# Substitutions in a minibinder against a DUF429 domain-containing protein

A tryptophan in a surface loop marks one end of the binding site on this DUF429 domain-containing protein from Alphaproteobacteria. From there the site runs along a partly hydrophobic helix to a cluster of charged residues. All structures here are models, and every statement about binding rests on computation rather than experiment.

Target sequence: MTVFLGYDPGGKGKNGVAAIRVISDEPEVVAKATVRDAAEALSWLEDYAKTAVALGIDTLLAWSPKGGRACDDALRRKYGGNSVVAQNSLYSSMTLNGAIVAKRLGLPVYESHPKLLLRVSSENGIREIYDDAVSATEADHEGDAIVAAWCAAMGHSRKWAVDLYMDVEDDIELVVPEARYPWFEKI

Starting binder, 66 residues: MKDYAEILEEFKEKGDPQEVIDALIELFLKKLDKKTTIEEREELMDEFHKIFKELMKEIQKSIKSR

A model of the two together, with the target as the first chain:
Amino acid sequence: MTVFLGYDPGGKGKNGVAAIRVISDEPEVVAKATVRDAAEALSWLEDYAKTAVALGIDTLLAWSPKGGRACDDALRRKYGGNSVVAQNSLYSSMTLNGAIVAKRLGLPVYESHPKLLLRVSSENGIREIYDDAVSATEADHEGDAIVAAWCAAMGHSRKWAVDLYMDVEDDIELVVPEARYPWFEKI
Amino acid sequence: MKDYAEILEEFKEKGDPQEVIDALIELFLKKLDKKTTIEEREELMDEFHKIFKELMKEIQKSIKSR
Repeated sequence: MTVFLGYDPGGKGKNGVAAIRVISDEPEVVAKATVRDAAEALSWLEDYAKTAVALGIDTLLAWSPKGGRACDDALRRKYGGNSVVAQNSLYSSMTLNGAIVAKRLGLPVYESHPKLLLRVSSENGIREIYDDAVSATEADHEGDAIVAAWCAAMGHSRKWAVDLYMDVEDDIELVVPEARYPWFEKI
Repeated sequence: MKDYAEILEEFKEKGDPQEVIDALIELFLKKLDKKTTIEEREELMDEFHKIFKELMKEIQKSIKSR
């Protein structure tokens, strides 16, 4: 049973975790939960460590010495709006939480932006699963984790060949070594 | 076990931000493994969020001075 993991860091009690399978290019939720903090997220995700092949995280996993990431600027130019984080992620508690989980699990790791992806793409299968998760919990944490896992699946399988860290001219430093930022189209 | 001051001094000598960040995360995980209560975990998390912020400011300052 091959799974892809997702983690949506948040404040206390507002952290999403998910495990999904991809069968014939369709997502299927194996499990999901809302957890207290990064330590509980790690404990939950470790139950899947022997069958997991990649981890998606809904936070910035790289920083720019110049204060902003070119990949974020490019996303804002292409899609508009305020859905992309504007400041250097290096000072974010969420980035540290993501790095903690990534380091302990030792899986290939993928940055994701679930809310932006859902707004600008035609990912109908994952969108329906996201909507169901949000409706059931009246919160978006588990849905965001599911979409983060989906992004890891698409990046890991190379169904999405774009890597926003590499394909956008960006002078960034990785907080999580070898992390990538898969995206469904060129920007 | 290294502490924050030792990690910062190694950065000043070596200058590799990823090695320093990895060392901080390893230190955090080792300390986290020793905590047995929710309160102890929360205190450690808060402490390391502050330390991480300080370290990243020092890394950014060092890069700007290059």

The binder meets the target with helix 2 (including positions 17–33) and helix 3 (including positions 38–63). Each trial modifies the best design so far and is compared with it. Substitutions are always in the binder and are carried forward only where stated.

Trial 1. F48→H + F52→R replaces two helix 3 aromatics, of which F52 rests on target L96 and F48 only grazes it. The variant is predicted to bind far more weakly, and no reliable binding pose emerges. Polar or charged groups probably suit this hydrophobic patch poorly, though the two effects cannot be separated.

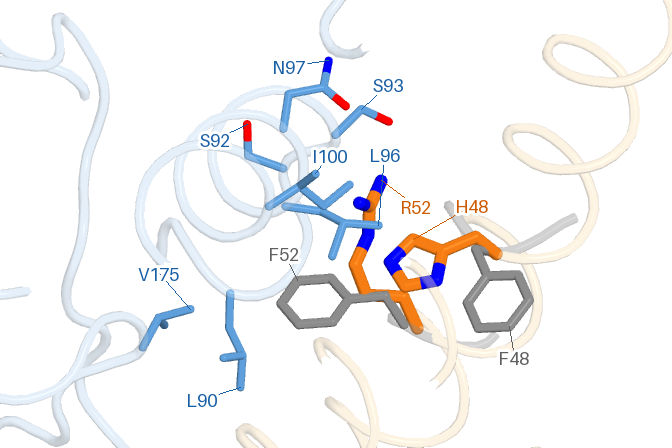
F48→H and F52→R overlaid on the earlier pose, with old side chains in gray, new ones in orange and target residues, including L96 and I100, in blue. The close-ups each come from a single predicted structure, whose polar contacts are dashed; the text follows the consensus of the predictions, so the two can differ.

Trial 2. D33→Q + I63→V alters a helix 2 aspartate paired with target R104 and a helix 3 isoleucine lying against target W63 and P65. The change is computed to be unfavorable. Q33 holds no lasting contact, V63 reaches only P65, and binder L29 loses its packing on R104. The missing charge, the shorter side chain or both could be responsible.

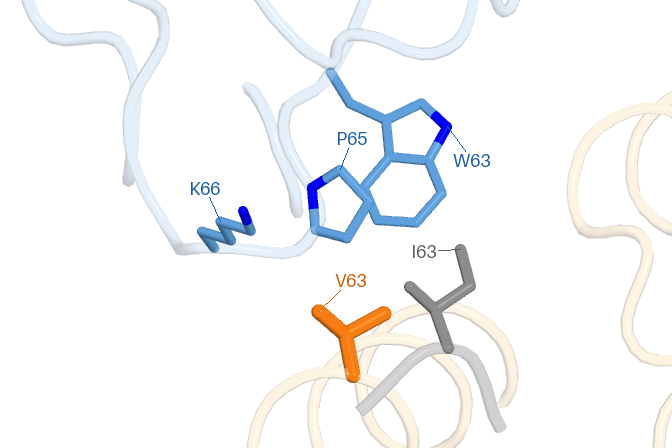
I63→V beside target W63, P65 and K66.

Trial 3. In L29→F + K53→R, the original leucine lies against target K103 and R104, while the lysine has no stable partner. This design is predicted to bind more weakly. F29 adds target I100 and R53 meets target Y91, but binder Q60 leaves target W63. The added contacts do not explain the result, although the larger ring may fit less well.

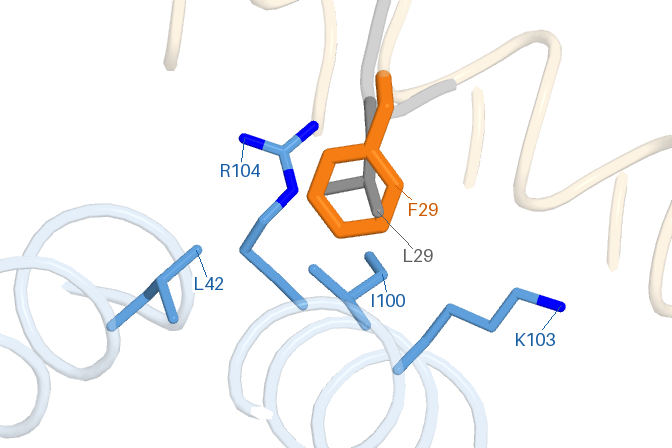
L29→F among target L42, I100, K103 and R104.

Trial 4. I21→V + F52→L shrinks a helix 2 residue that skims target V175 and the ring that covers target L96. The pair is computed to be unfavorable. L52 retains L96 and V21 brushes it, while nearby packing shifts toward target I100 and binder I25 loses target A99. Smaller side chains may fill this hydrophobic region less snugly.

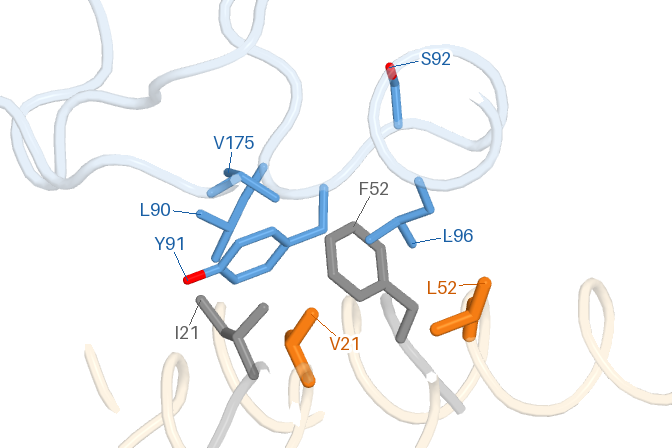
I21→V and F52→L near target S92, L96 and V175.

Trial 5. D33→Q + K53→L neutralizes the partner of target R104 and a helix 3 lysine with no regular contact. The binder is predicted to bind more weakly. Q33 scarcely reaches R104, while L53 settles on target S89. As in trial 2, loss of the salt bridge is a likely cause.

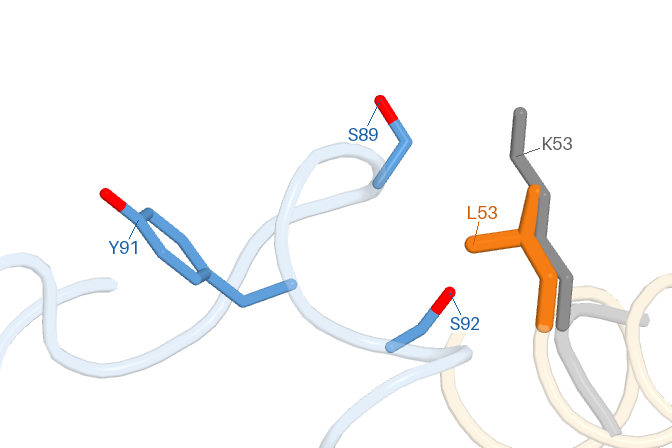
K53→L beside target S89, Y91 and S92.

Trial 6. D33→F + Q60→F replaces the same aspartate and a helix 3 glutamine that touches target W63 and hydrogen-bonds to target Y91 and the P65 backbone. The result is computed to be strongly unfavorable. The binder cannot be placed with confidence, so its new contacts are unknown. Phenylalanine can supply neither the salt bridge nor the hydrogen bonds, and its bulk may add to the cost.

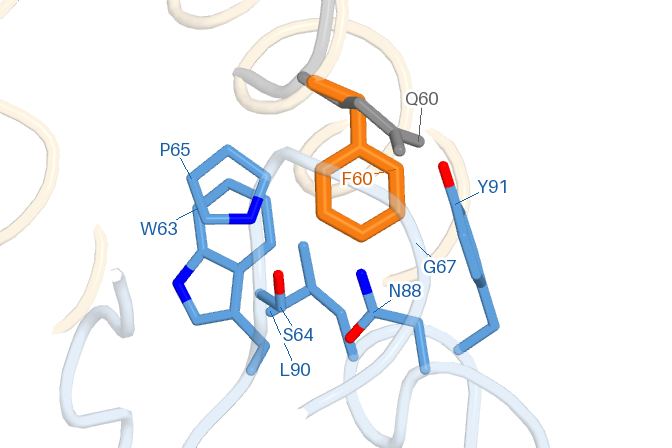
Q60→F overlaid on the earlier pose, near target W63, P65 and Y91.

Trial 7. R41→Y + I59→L acts on helix 3, where R41 pairs with target D37 and touches target A39, and I59 leans on target W63. The variant is predicted to bind much more weakly. Both packing contacts survive, but the salt bridge disappears, as does the hydrogen bond from binder H49 to target N97. These polar losses plausibly contribute.

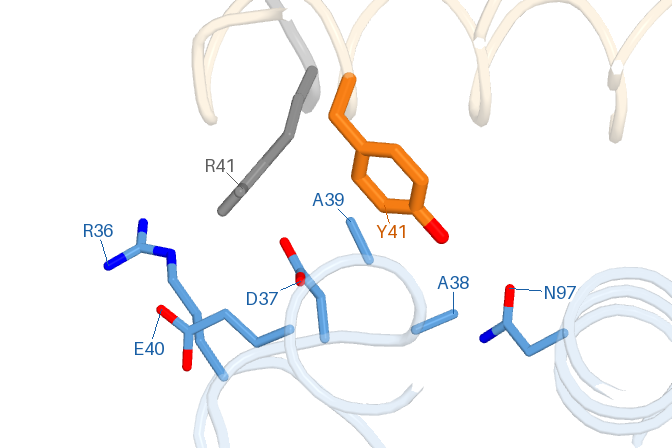
R41→Y near target R36, D37 and A39.

Trial 8. L32→R + M56→L changes residues that sit against target A39 and Y91, respectively. Together they are computed to be unfavorable. R32 gains packing on target L42, a hydrogen bond to target S43 and a salt bridge with target E46, but approaches target R104. L56 moves to target S92, and binder H49 loses packing. Repulsion between the arginines and a looser helix 3 may outweigh the gains.

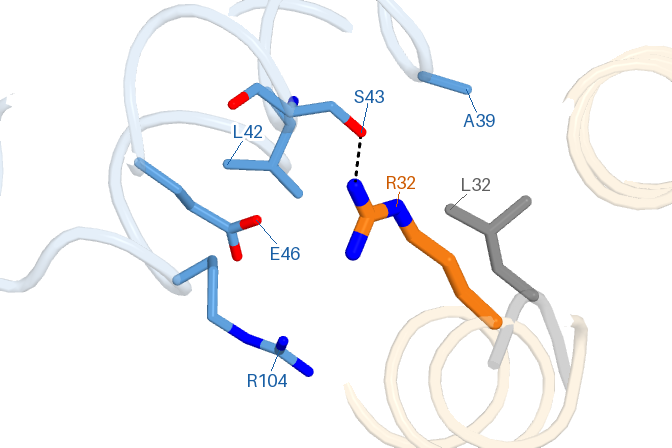
L32→R among target A39, L42, S43, E46 and R104.

Trial 9. M45→Q + F52→L exchanges a methionine in faint contact with target A38 and N97, along with the ring on target L96. This design is predicted to bind far more weakly and has no dependable pose. F52→L accompanies a smaller loss in trial 4, which suggests that a polar amide at position 45 adds a penalty.

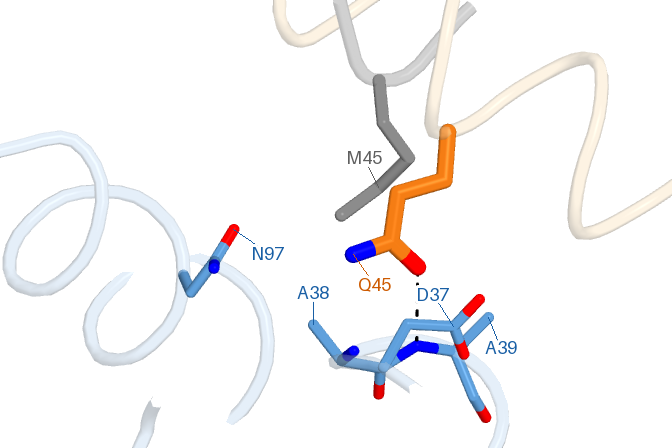
M45→Q near target D37, A38, A39 and N97.

Trial 10. In H49→T + I63→W, the histidine touches target S93 and L96 and hydrogen-bonds to target N97, while the isoleucine contacts target W63 and P65. Predicted binding is essentially unchanged, and the pair is not kept. T49 loses steady contact, whereas the new tryptophan spreads across target W63, S64, P65 and E173. A gain at the loop may offset a loss at the helix.

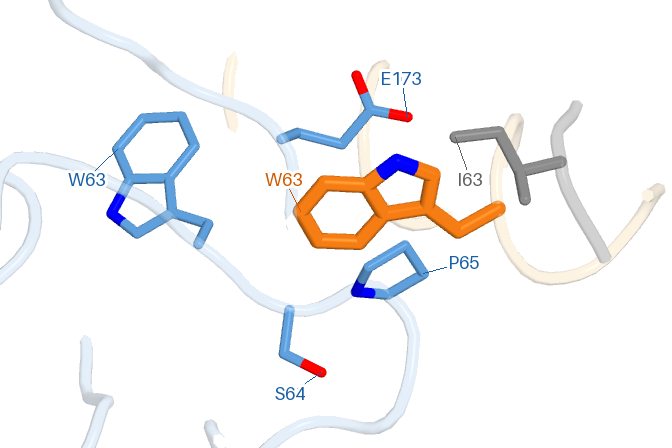
Binder I63→W against target W63, S64, P65 and E173.

Trial 11. F28→M + F48→W replaces one ring resting on target I100 and another just within reach of target L96. The combination is computed to be highly unfavorable. M28 keeps I100, W48 only grazes L96 and I100, and binder I25 loses target A99. These modest changes leave the size of the loss unexplained, although tryptophan might crowd the binder's own helices.

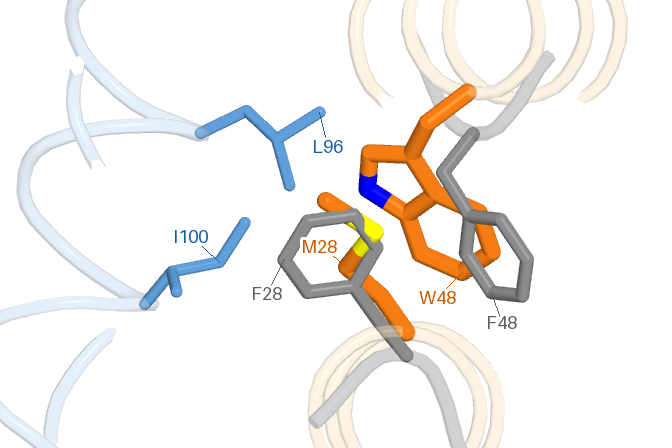
F28→M and F48→W beside target L96 and I100.

Trial 12. F28→Y + M45→L modifies the ring on target I100 and the methionine that brushes target A38 and N97. The variant is predicted to bind more tightly and becomes the best design so far, so both substitutions carry forward. Y28 retains I100, L45 sits against target D37, and binder L29 gains a backbone hydrogen bond with target R104. Keeping aromatic and aliphatic character while adjusting shape may seat the helices better, but neither substitution is isolated.

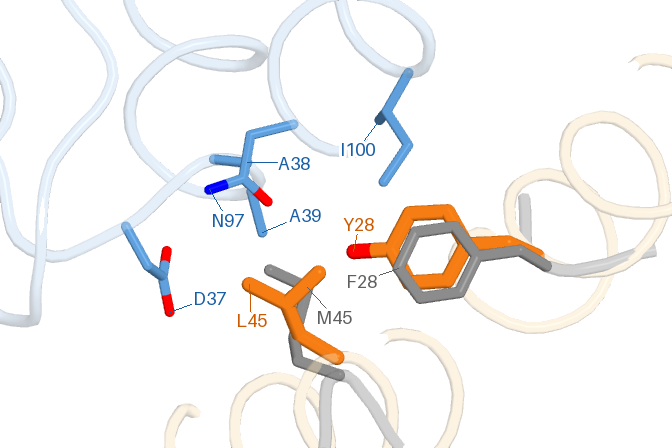
F28→Y and M45→L near target D37, A38, N97 and I100.

Trial 13. E26→D + E42→L alters two glutamates, the first both packed and charge-paired with target K103, the second paired with target R36. The design is predicted to bind much more weakly. D26 keeps its salt bridge without the packing, and binder L42 touches target D37 but cannot pair with R36. Losing that charge pair, perhaps together with the shorter reach at position 26, likely accounts for the drop.

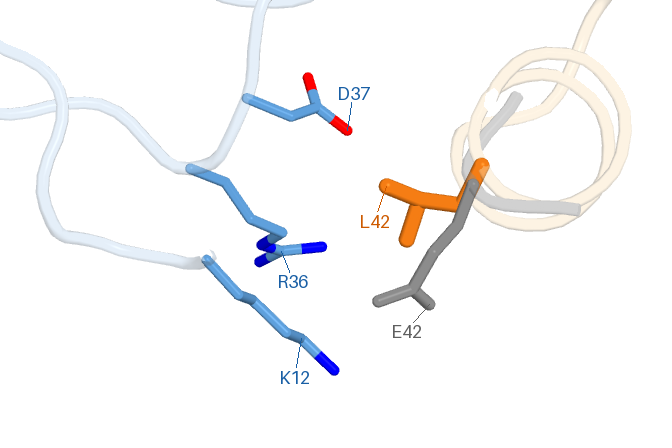
E42→L near target K12, R36 and D37.

Trial 14. L29→M + F48→M substitutes the leucine against target K103 and R104 and the ring at the edge of target L96. The change is computed to be strongly unfavorable. M48 now contacts L96 and target I100, and M29 keeps its packing, but the backbone hydrogen bond with R104 is gone and binder I25 leaves target A99. Flexible methionines may hold the helices in place less firmly.

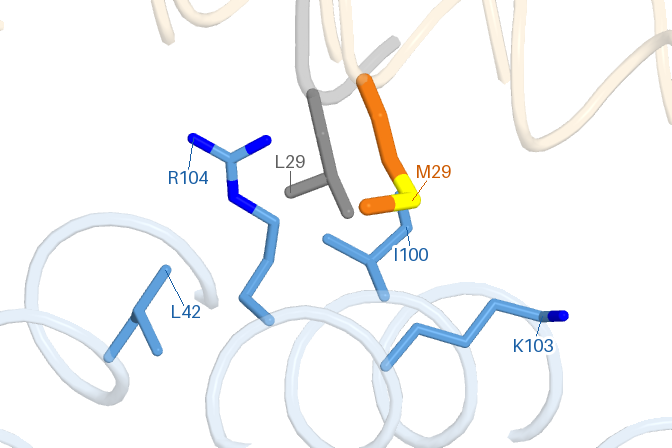
L29→M among target L42, I100, K103 and R104.

Trial 15. I21→R + Y28→L changes helix 2 residues lying on target V175 and I100, respectively. This variant is predicted to bind more weakly. The binder shifts, with R21 on target L90, L28 still on I100, and binder R41 paired with target E46 but close to the like-charged target R104. A charge in a hydrophobic spot or the missing ring could drive the displacement.

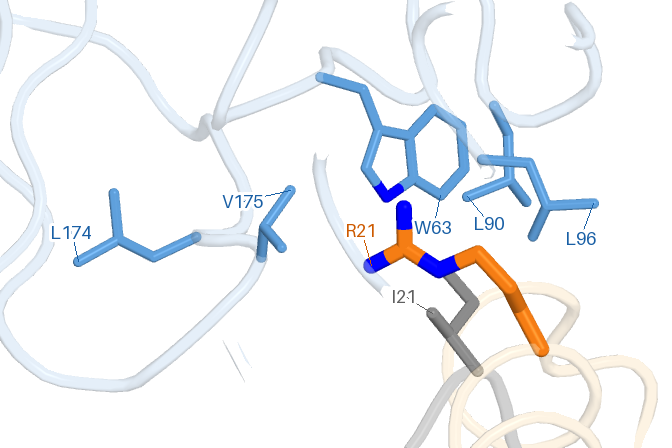
I21→R near target W63, L90, L174 and V175.

Trial 16. D22→N + L29→M replaces an aspartate paired with target K103 and the leucine that contacts both K103 and target R104. The pair is computed to be very unfavorable. N22 has no stable partner, and M29 adds target I100 but lacks the backbone hydrogen bond. Packing on target A99, R36 and W63 also diminishes, suggesting that a loosened helix 2 affects the whole interface.

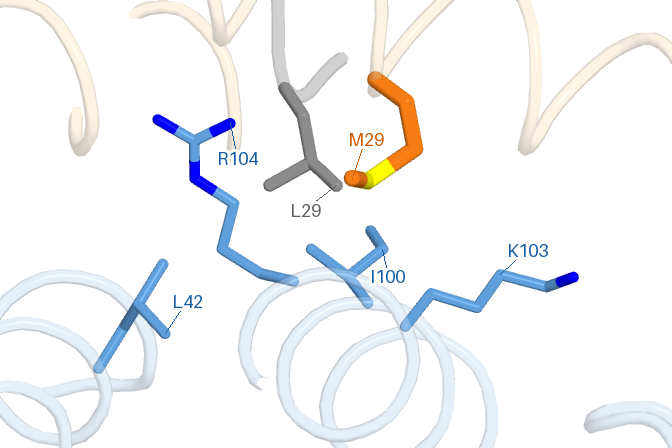
L29→M beside target I100, K103 and R104.

Trial 17. I25→V + Q60→R trims a helix 2 residue against target A99 and K103 and replaces a glutamine that by now has no steady target contact. The result is predicted to bind more tightly, and both substitutions enter the best design so far. V25 keeps both partners and adds target I100, while R60 finds no lasting partner. Valine may let helix 2 sit closer, although an electrostatic or helix-stabilizing effect of R60 is also possible.

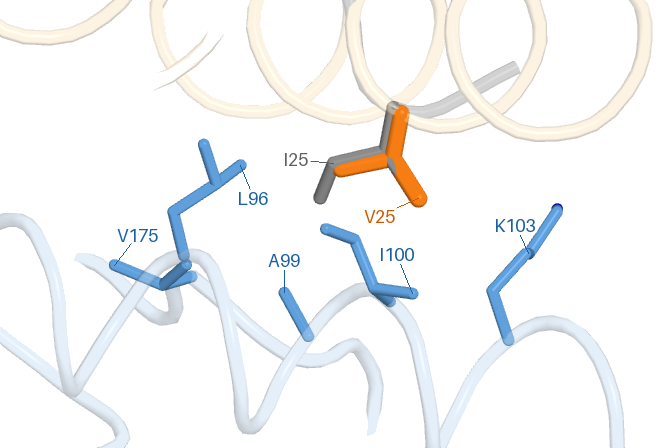
I25→V among target L96, A99, I100 and K103.

Trial 18. L45→A + M56→A shortens two helix 3 side chains that now rest on target D37 and W63, respectively. The variant is predicted to bind far more weakly. A45 makes no consistent contact, and A56 touches target Y91 instead of W63. The lost hydrophobic bulk probably leaves gaps along helix 3.

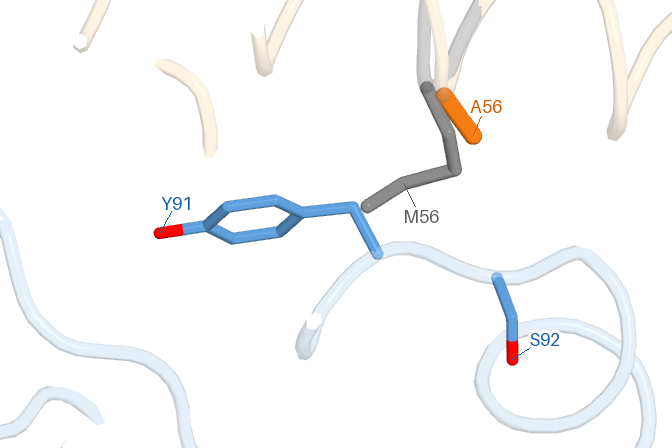
M56→A near target Y91 and S92, with the earlier binder overlaid on the new pose.

The best design overall comes from trial 17 and carries I25→V + F28→Y + M45→L + Q60→R. It is predicted to bind far more tightly than the starting binder, with a confidently modelled interface.

Final binder: MKDYAEILEEFKEKGDPQEVIDALVELYLKKLDKKTTIEEREELLDEFHKIFKELMKEIRKSIKSR

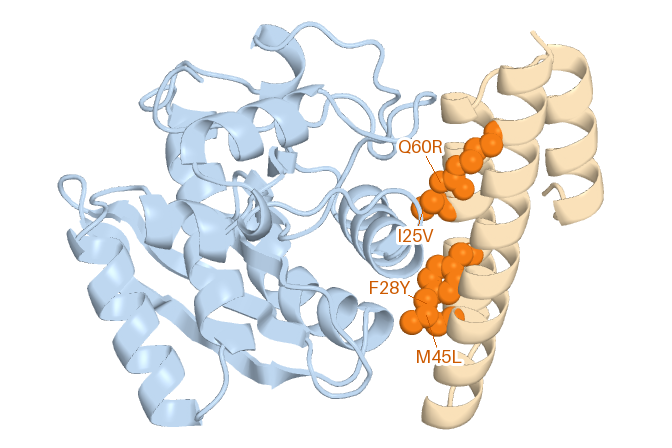
The final complex, with the target in pale blue, the binder in pale orange and the side chains that differ from the start as orange spheres.

The predictions favor a closely fitted hydrophobic center flanked by acidic residues, although paired substitutions make each positional preference an inference. On binder helix 2, they favor I21 against target V175, a compact V25 against target A99 and I100, an aromatic Y28 on I100, and L29 against target K103 and R104. On helix 3, they favor L45 beside target D37, F52 over target L96 with F48 nearby, and hydrophobic residues at 56, 59 and 63 around target W63. Binder H49 hydrogen-bonds to target N97, but its loss is tolerated alongside tryptophan at binder position 63. The preferred charge pairs join binder D22 and E26 to target K103, binder D33 to target R104, and binder E42 to target R36.

The predictions disfavor designs that remove those acidic groups, put polar side chains at binder positions 21, 45, 48 or 52, exchange L29 or F48 for other hydrophobic shapes, or cut positions 45 and 56 back to alanine. Variants with tyrosine in place of binder R41, or with an arginine near target R104, also fare worse. Extra contacts alone are a poor guide, as the computed gains come from pairs that keep the salt bridges to the target's basic residues and only subtly reshape the hydrophobic center.